The target, a PD(D/E)XK endonuclease domain-containing protein from Bacillales: MAHETITKGRHSELLAQTALLANGWSVAEPIAPEPFDLVARAPGTTEWRRIQIKSARVRDDRKDQVVCNARKNNGKPYEISDCDLFIAVLNGEVFMFENREITEYWVGVDLIDTKWTRLSTGIESLKTIESGADN

The starting binder, a nanobody: EVQLVESGGGLVQPGRSLTLSCAASGFTVSSNIMGWYRQAPGKQRELVAAIHKEGSVYADSVKGRFTISRDNAKNSIYLQMNSLRPEDTALYYCAAFIYRGGDNYIYWGQGTQVTVSS

Backbone model:
Amino acid sequence: MAHETITKGRHSELLAQTALLANGWSVAEPIAPEPFDLVARAPGTTEWRRIQIKSARVRDDRKDQVVCNARKNNGKPYEISDCDLFIAVLNGEVFMFENREITEYWVGVDLIDTKWTRLSTGIESLKTIESGADN
Amino acid sequence: EVQLVESGGGLVQPGRSLTLSCAASGFTVSSNIMGWYRQAPGKQRELVAAIHKEGSVYADSVKGRFTISRDNAKNSIYLQMNSLRPEDTALYYCAAFIYRGGDNYIYWGQGTQVTVSS
């Protein structure tokens, strides 16, 4: 396996990590294989949540709907013992929601920000500090 | 104190290339996630690219055209921008993700202007 090759899955994982950090979360990756991709802790809290990162897409035959496929390789849903949260990556946008032990998560595009938590990669939700470079 | 100083912006024709540089001080770039953001007039600041220890991420709009890189000896990051388009016109910011006091912060440079125009 070439260490310098980034798979589509790894790119989504790094994007999710970037989004979590941009929103003040702490992030760690497991050393050994786990049913989750990372653990993360919300700012100001002590609890670490186990997170699985998945792709989402707009359904071509239902253009107002977004689907996140959260099936394991065996076709079964992730159980609460596997992970606490999902992160769905949709066209470079990052969303988070609770594991409800189902195989697919659906939301209307117009409801996505009311049903799922957006993790903006910009500055909207982050503590920011301007550096002192200009004096 | 954390400082980030961008350079390399300018006016270029569409299809041309530019390399942006960001010199960092007050922390080690190899120990932190670093990124480039951009902000066009009337728009929110958006992620262009970020570099992690084990790989890099890119906005969909720049994949295949832009490359983020790091030089640990110079404590700097770079953004190689190829095949520039008018929609790449923006103020480009270097960003550092630094853990302090129990939380993560983004530190920003002052930005360097890139203008892509005929």

The site centred on a helical stretch of the target, R10 to A22, and a loop around T121 to I129. The nanobody's CDR2 lay against the helix, while CDR3 and framework residues reached both helix and loop. Numbering is sequential along each chain and follows no antibody scheme.

All structures and binding changes were computed, reflecting how a structure prediction model rated each interface, and none was measured. Each mutant was built on the best design so far, called the template.

The first change was Y107H in CDR3, where the tyrosine rested against target I129. It was predicted to leave binding about the same, so the template stayed. The histidine made no lasting contact and binder W108 lost its backbone hydrogen bond to I129, suggesting that neither interaction mattered much here.

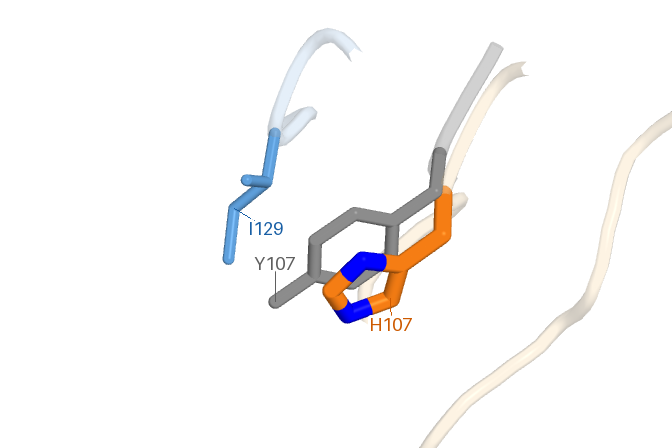
Y107H beside target I129, with the old side chain gray, the new one orange and the target blue. In every panel, a dashed line is a polar contact in that particular model; a bond that most other predictions lack is treated as absent in the text.

Next came G55L in CDR2 with Y99R and N104W in CDR3. G55 grazed target I6 and L14, Y99 grazed S26 and R41, and N104 hydrogen-bonded to the backbone of W25. The trio was predicted to weaken binding greatly. The model found no reliable pose, so contacts could not explain the loss.

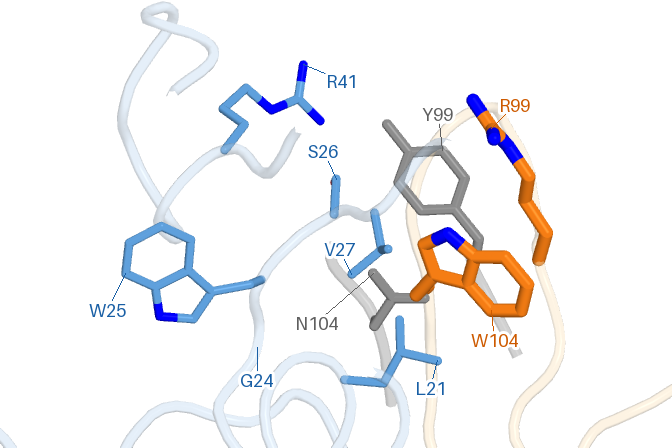
N104W and Y99R near target L21, W25, S26, V27 and R41.

I33F, H52Y and I98V altered one residue in each CDR. I33 leaned on target L21, H52 hydrogen-bonded to Q17, T18 and the L14 backbone, and I98 had no stable partner. This mutant was predicted to weaken binding. Its placement was uncertain, though two larger rings may have crowded the helix.

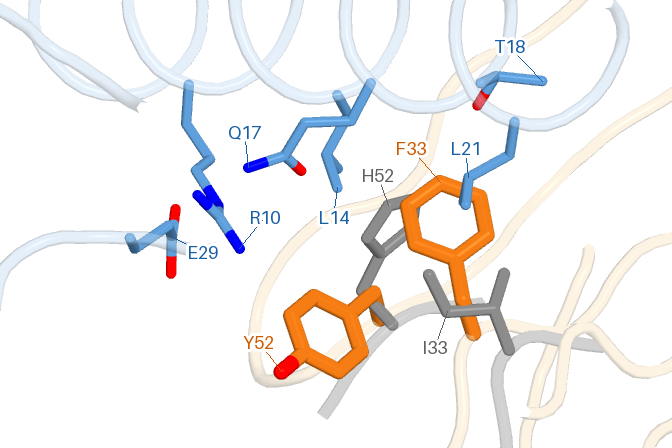
H52Y and I33F by target L14, Q17, T18 and L21.

Within CDR3, F97Y, N104V and Y107F were combined. F97 covered target L21 and A22, N104 bonded to the W25 backbone, and Y107 touched I129. Binding was predicted to weaken sharply, with no dependable pose. A hydroxyl on a nonpolar patch or the loss of asparagine's hydrogen bond could have been responsible.

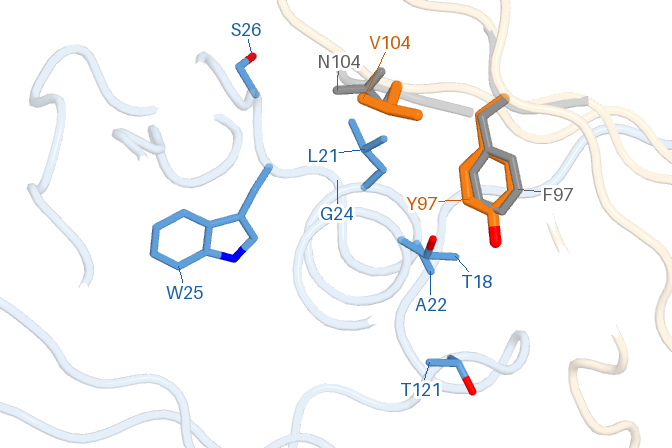
N104V and F97Y laid onto the template's pose, near target L21, A22 and W25.

H52P, E54S and S56T all fell in CDR2. H52 held its hydrogen bonds to the helix, E54 formed a salt bridge with target R10, and S56 brushed H11 and L14. The prediction was much weaker binding. No trustworthy pose emerged, but serine lacks the charge for that bridge, and proline can distort a loop.

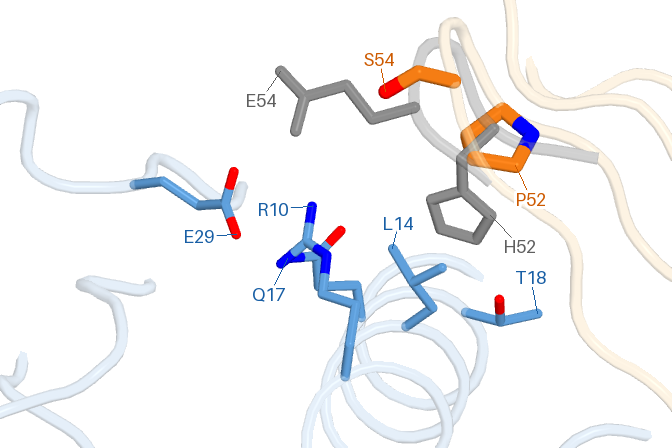
H52P and E54S laid onto the template's pose, near target R10, L14, Q17 and T18.

Y105Q replaced a CDR3 tyrosine lying against target K127 and I129. On its own, it was predicted to weaken binding. The nanobody could not be placed confidently, perhaps because the starting pose relied on the ring's broad surface.

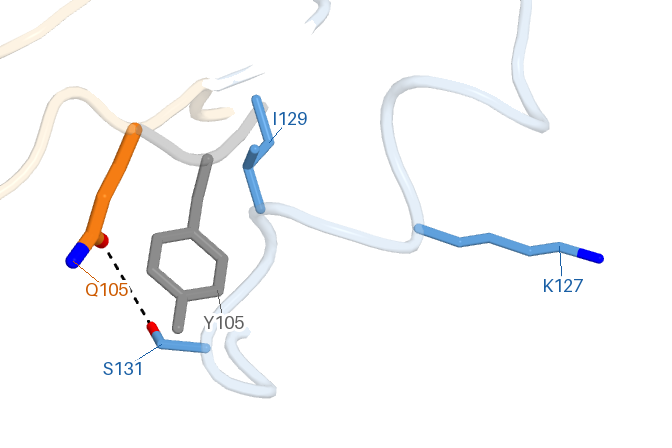
Y105Q beside target K127, I129 and S131.

Y105Q then appeared alongside H52N and I106G. H52 bonded to the helix, Y105 lay on target K127 and I129, and I106 touched A22 while pairing its backbone with K127 and I129. Together they were predicted to strengthen binding greatly, and this mutant became the template.

The pose shifted. N52 touched only target L14, while Q105 and G106 just skimmed K127. Binder L4, I33 and R45 gained contacts with target I129, L14 and I123 respectively, and hydrogen bonds to T121 and H11 disappeared. Smaller side chains and a flexible glycine may have let the nanobody settle differently, though no single change could be credited.

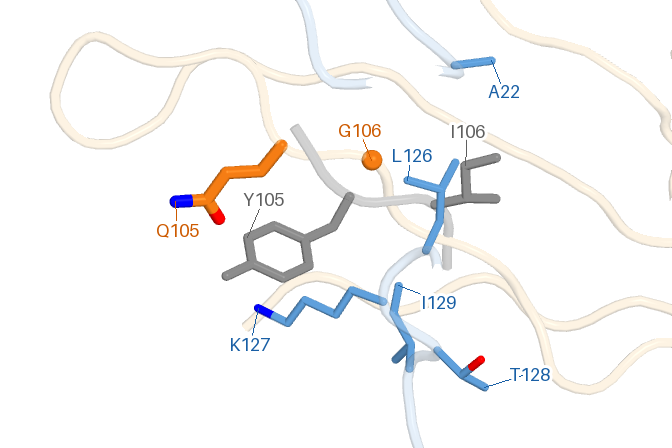
I106G and Y105Q near target A22, K127 and I129.

On this template, Y99R, Q105Y and G106K were tried. Y99 now lay against target S26 and bonded to the V27 backbone, while the other two skimmed K127. The set was predicted to weaken binding severely and gave no reliable pose. Added bulk, or a lysine near the positive K127, may have upset the new arrangement.

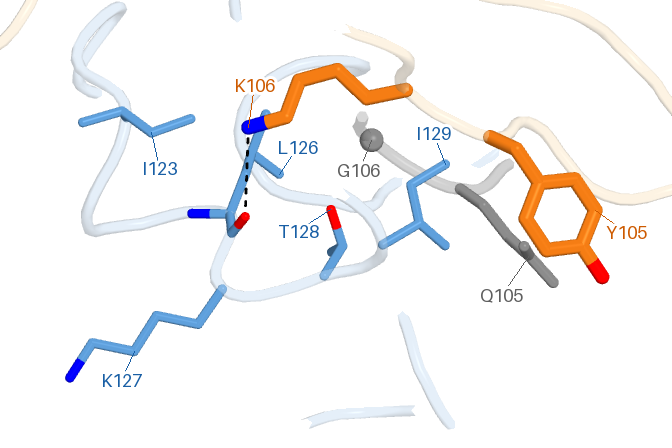
G106K and Q105Y by target L126, K127 and I129.

Another mutant carried N52I, Y99A and G106D, at residues touching target L14, S26 and V27, and, faintly, K127. Here too, binding was predicted to fall steeply. With the pose unresolved, the cause was unclear, although losing glycine's flexibility was a possibility shared with the previous mutant.

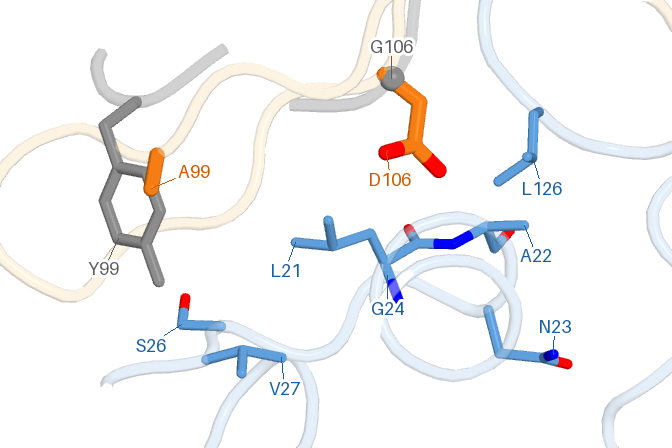
Y99A and G106D laid onto the template's pose, near target A22, S26, V27 and L126.

F97V, N104D and Y107K followed. F97 sat on target L21 and A22, N104 hydrogen-bonded with L21, W25 and S26, and Y107 rested on K127 and I129. These changes were predicted to weaken binding substantially. There was no convincing pose, but valine would probably cover less of the nonpolar patch than phenylalanine.

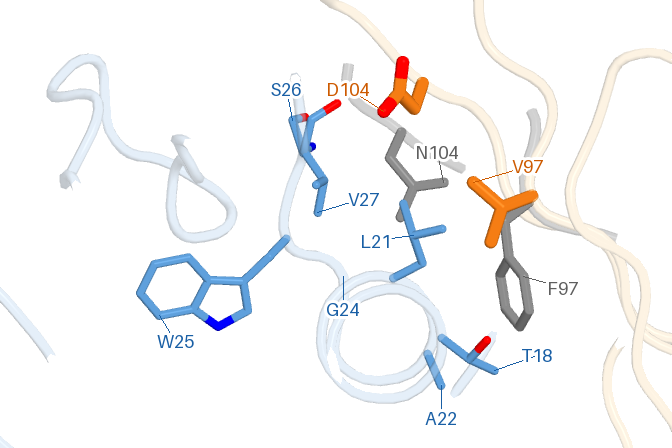
N104D and F97V laid onto the template's pose, near target L21, A22, W25 and S26.

I51V in CDR2 was combined with F97L and G106Y. I51 grazed target L14, F97 covered L21 and A22, and G106 grazed K127. A large loss of binding was predicted, again without a settled pose. Leucine may have been a poor substitute for the flat ring, or tyrosine too large for position 106.

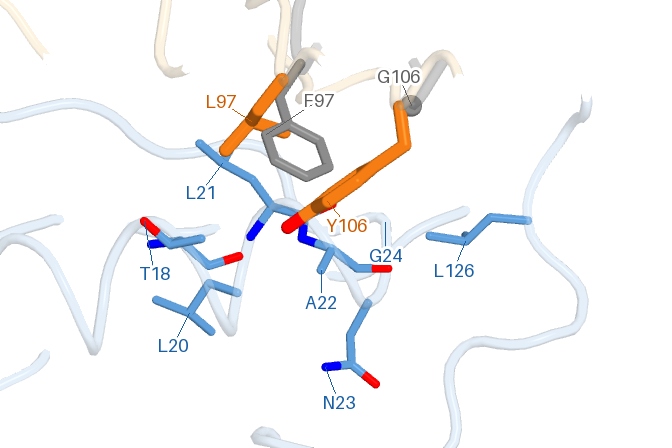
G106Y and F97L laid onto the template's pose, near target L21, A22 and L126.

G55L was then made alone, at the CDR2 glycine that only brushed target I6 and L14. It was predicted to strengthen binding and joined the template. The leucine nestled against target R10, H11 and L14, although binder R45 lost its contact with I123. It probably buried helix surface that glycine, with no side chain, had left exposed.

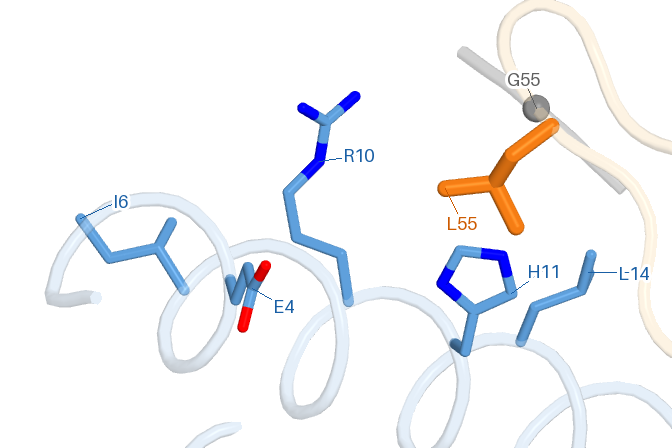
G55L beside target I6, R10, H11 and L14.

I98V, Y99R and N104W came next in CDR3. In this template, neither I98 nor Y99 held a steady contact, and N104 touched target L21. Binding was predicted to strengthen, so all three were carried forward.

W104 spread across target L21, S26 and V27 and hydrogen-bonded to the V27 backbone, while V98 and R99 found no stable partners. That pointed to tryptophan, with its broad ring and hydrogen-bond donor, though it was never tested alone. Notably, G55L, Y99R and N104W had fared badly together on the starting design, so their value apparently depended on the intervening changes.

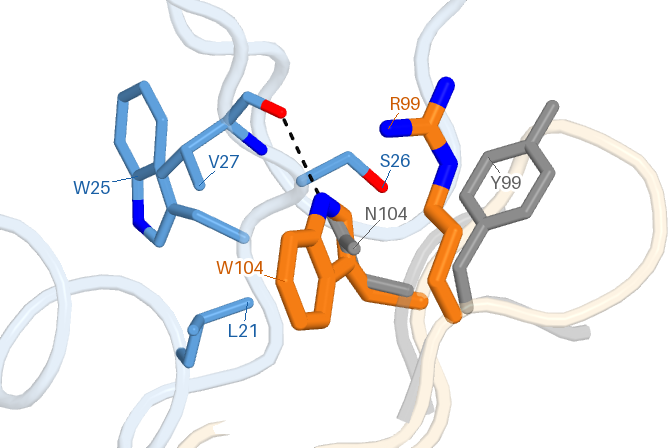
N104W and Y99R near target L21, W25, S26 and V27.

The following mutant combined L55Y, D103W and W104L. L55 touched target R10, H11 and L14, D103 bonded to S26 and formed a salt bridge with R41, and W104 spanned L21, S26 and V27. The changes were predicted to weaken binding greatly.

Y55 kept only target R10. W103 lay on S26 and W48 without the polar bonds, and L104 touched L21 and paired its backbone with V27. Reduced packing at 55 and 104 and the lost salt bridge likely outweighed the new contacts.

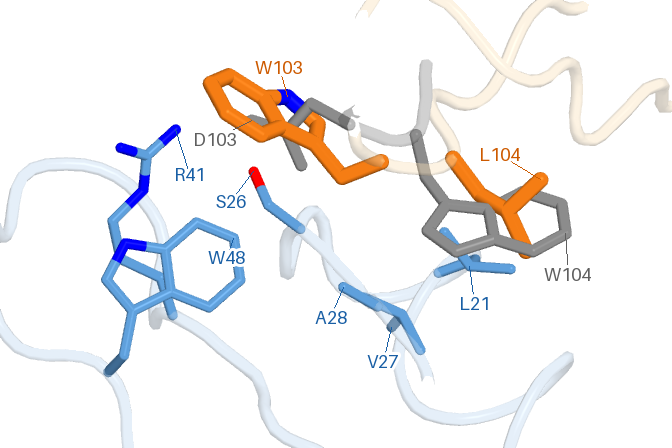
W104L and D103W near target L21, S26, V27, R41 and W48, with the template laid onto the mutant's pose.

A50F changed a CDR2 alanine that sat against target T18. This single change was predicted to weaken binding drastically. No credible pose remained, suggesting that a space suited to a methyl group could not take a ring.

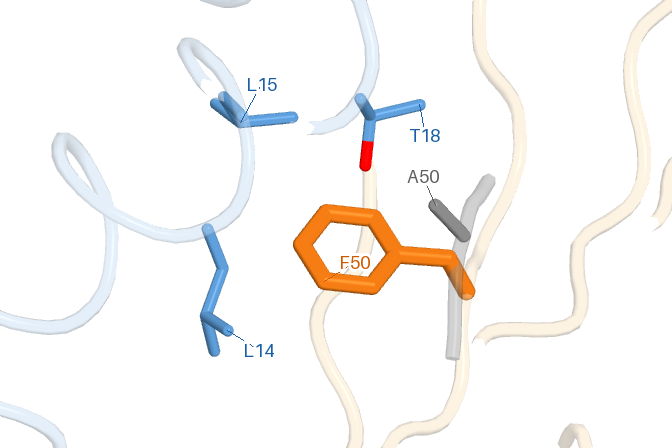
A50F beside target L14, L15 and T18.

I33Y, A50V and W104Y were made together. I33 touched target L14, A50 touched T18, and W104 covered L21, S26 and V27. Much weaker binding was predicted, and the placement was uncertain. Extra bulk against the helix or a smaller ring at 104 could each have contributed.

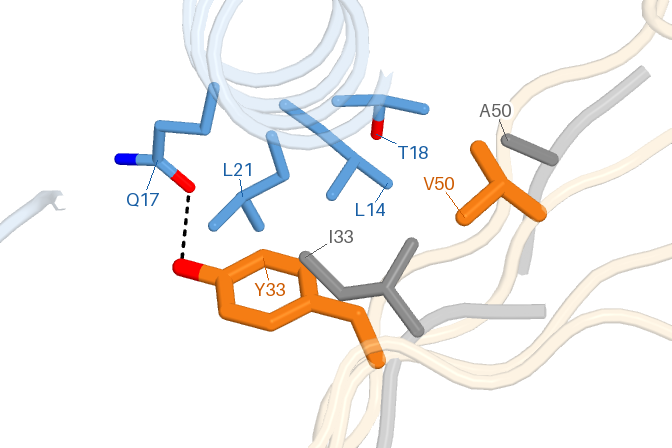
I33Y and A50V by target L14, Q17, T18 and L21.

V57H in CDR2 came with F97Y and D103Q. V57 sat among target H11, L14 and L15, F97 lay on L21 and A22, and D103 paired with S26 and R41. The mutant was predicted to weaken binding heavily and had no reliable pose. It plausibly suffered from making two nonpolar contacts more polar while removing a paired charge.

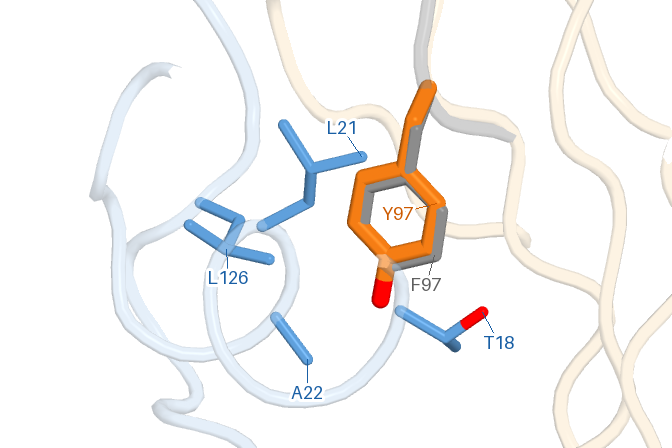
F97Y laid onto the template's pose, near target T18, L21, A22 and L126.

The best design overall carried H52N, G55L, I98V, Y99R, N104W, Y105Q and I106G. It had a confidently modelled interface and was predicted to bind far more strongly than the start.

Its sequence: EVQLVESGGGLVQPGRSLTLSCAASGFTVSSNIMGWYRQAPGKQRELVAAINKELSVYADSVKGRFTISRDNAKNSIYLQMNSLRPEDTALYYCAAFVRRGGDWQGYWGQGTQVTVSS

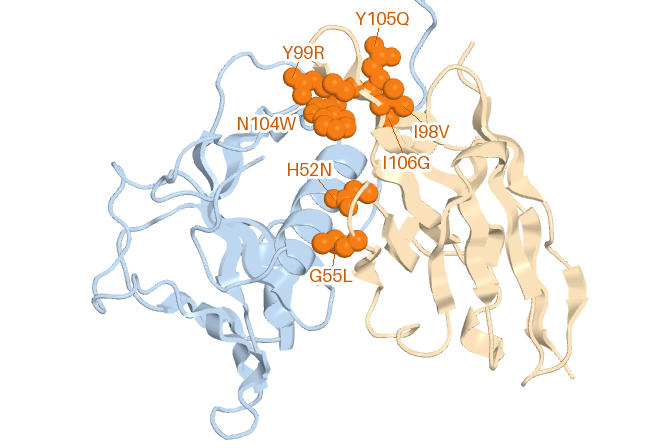
The final complex, with the target pale blue, the binder pale orange and the changed side chains as orange spheres.

For this target, the predictions favored nonpolar cover along the helix: binder I33, L55 and V57 around target L14, a small A50 against T18, and F97 over L21 and A22. They favored a broad tryptophan at 104 reaching the target strand at S26 and V27, with acidic binder residues E54 and D103 facing target R10 and R41. Framework residues Q39, Q44, R45, L47 and W108 held the target loop from S120 to L126.

The preferred pose arrived with N52, Q105 and G106 as a group, so these are best kept together. The predictions argued most directly against a large ring at 50. Every mutant that replaced F97, D103 or G106 also fared much worse, though always alongside other changes. Several changes rejected early were accepted in new combinations, so a shift in pose is a good reason to try them again.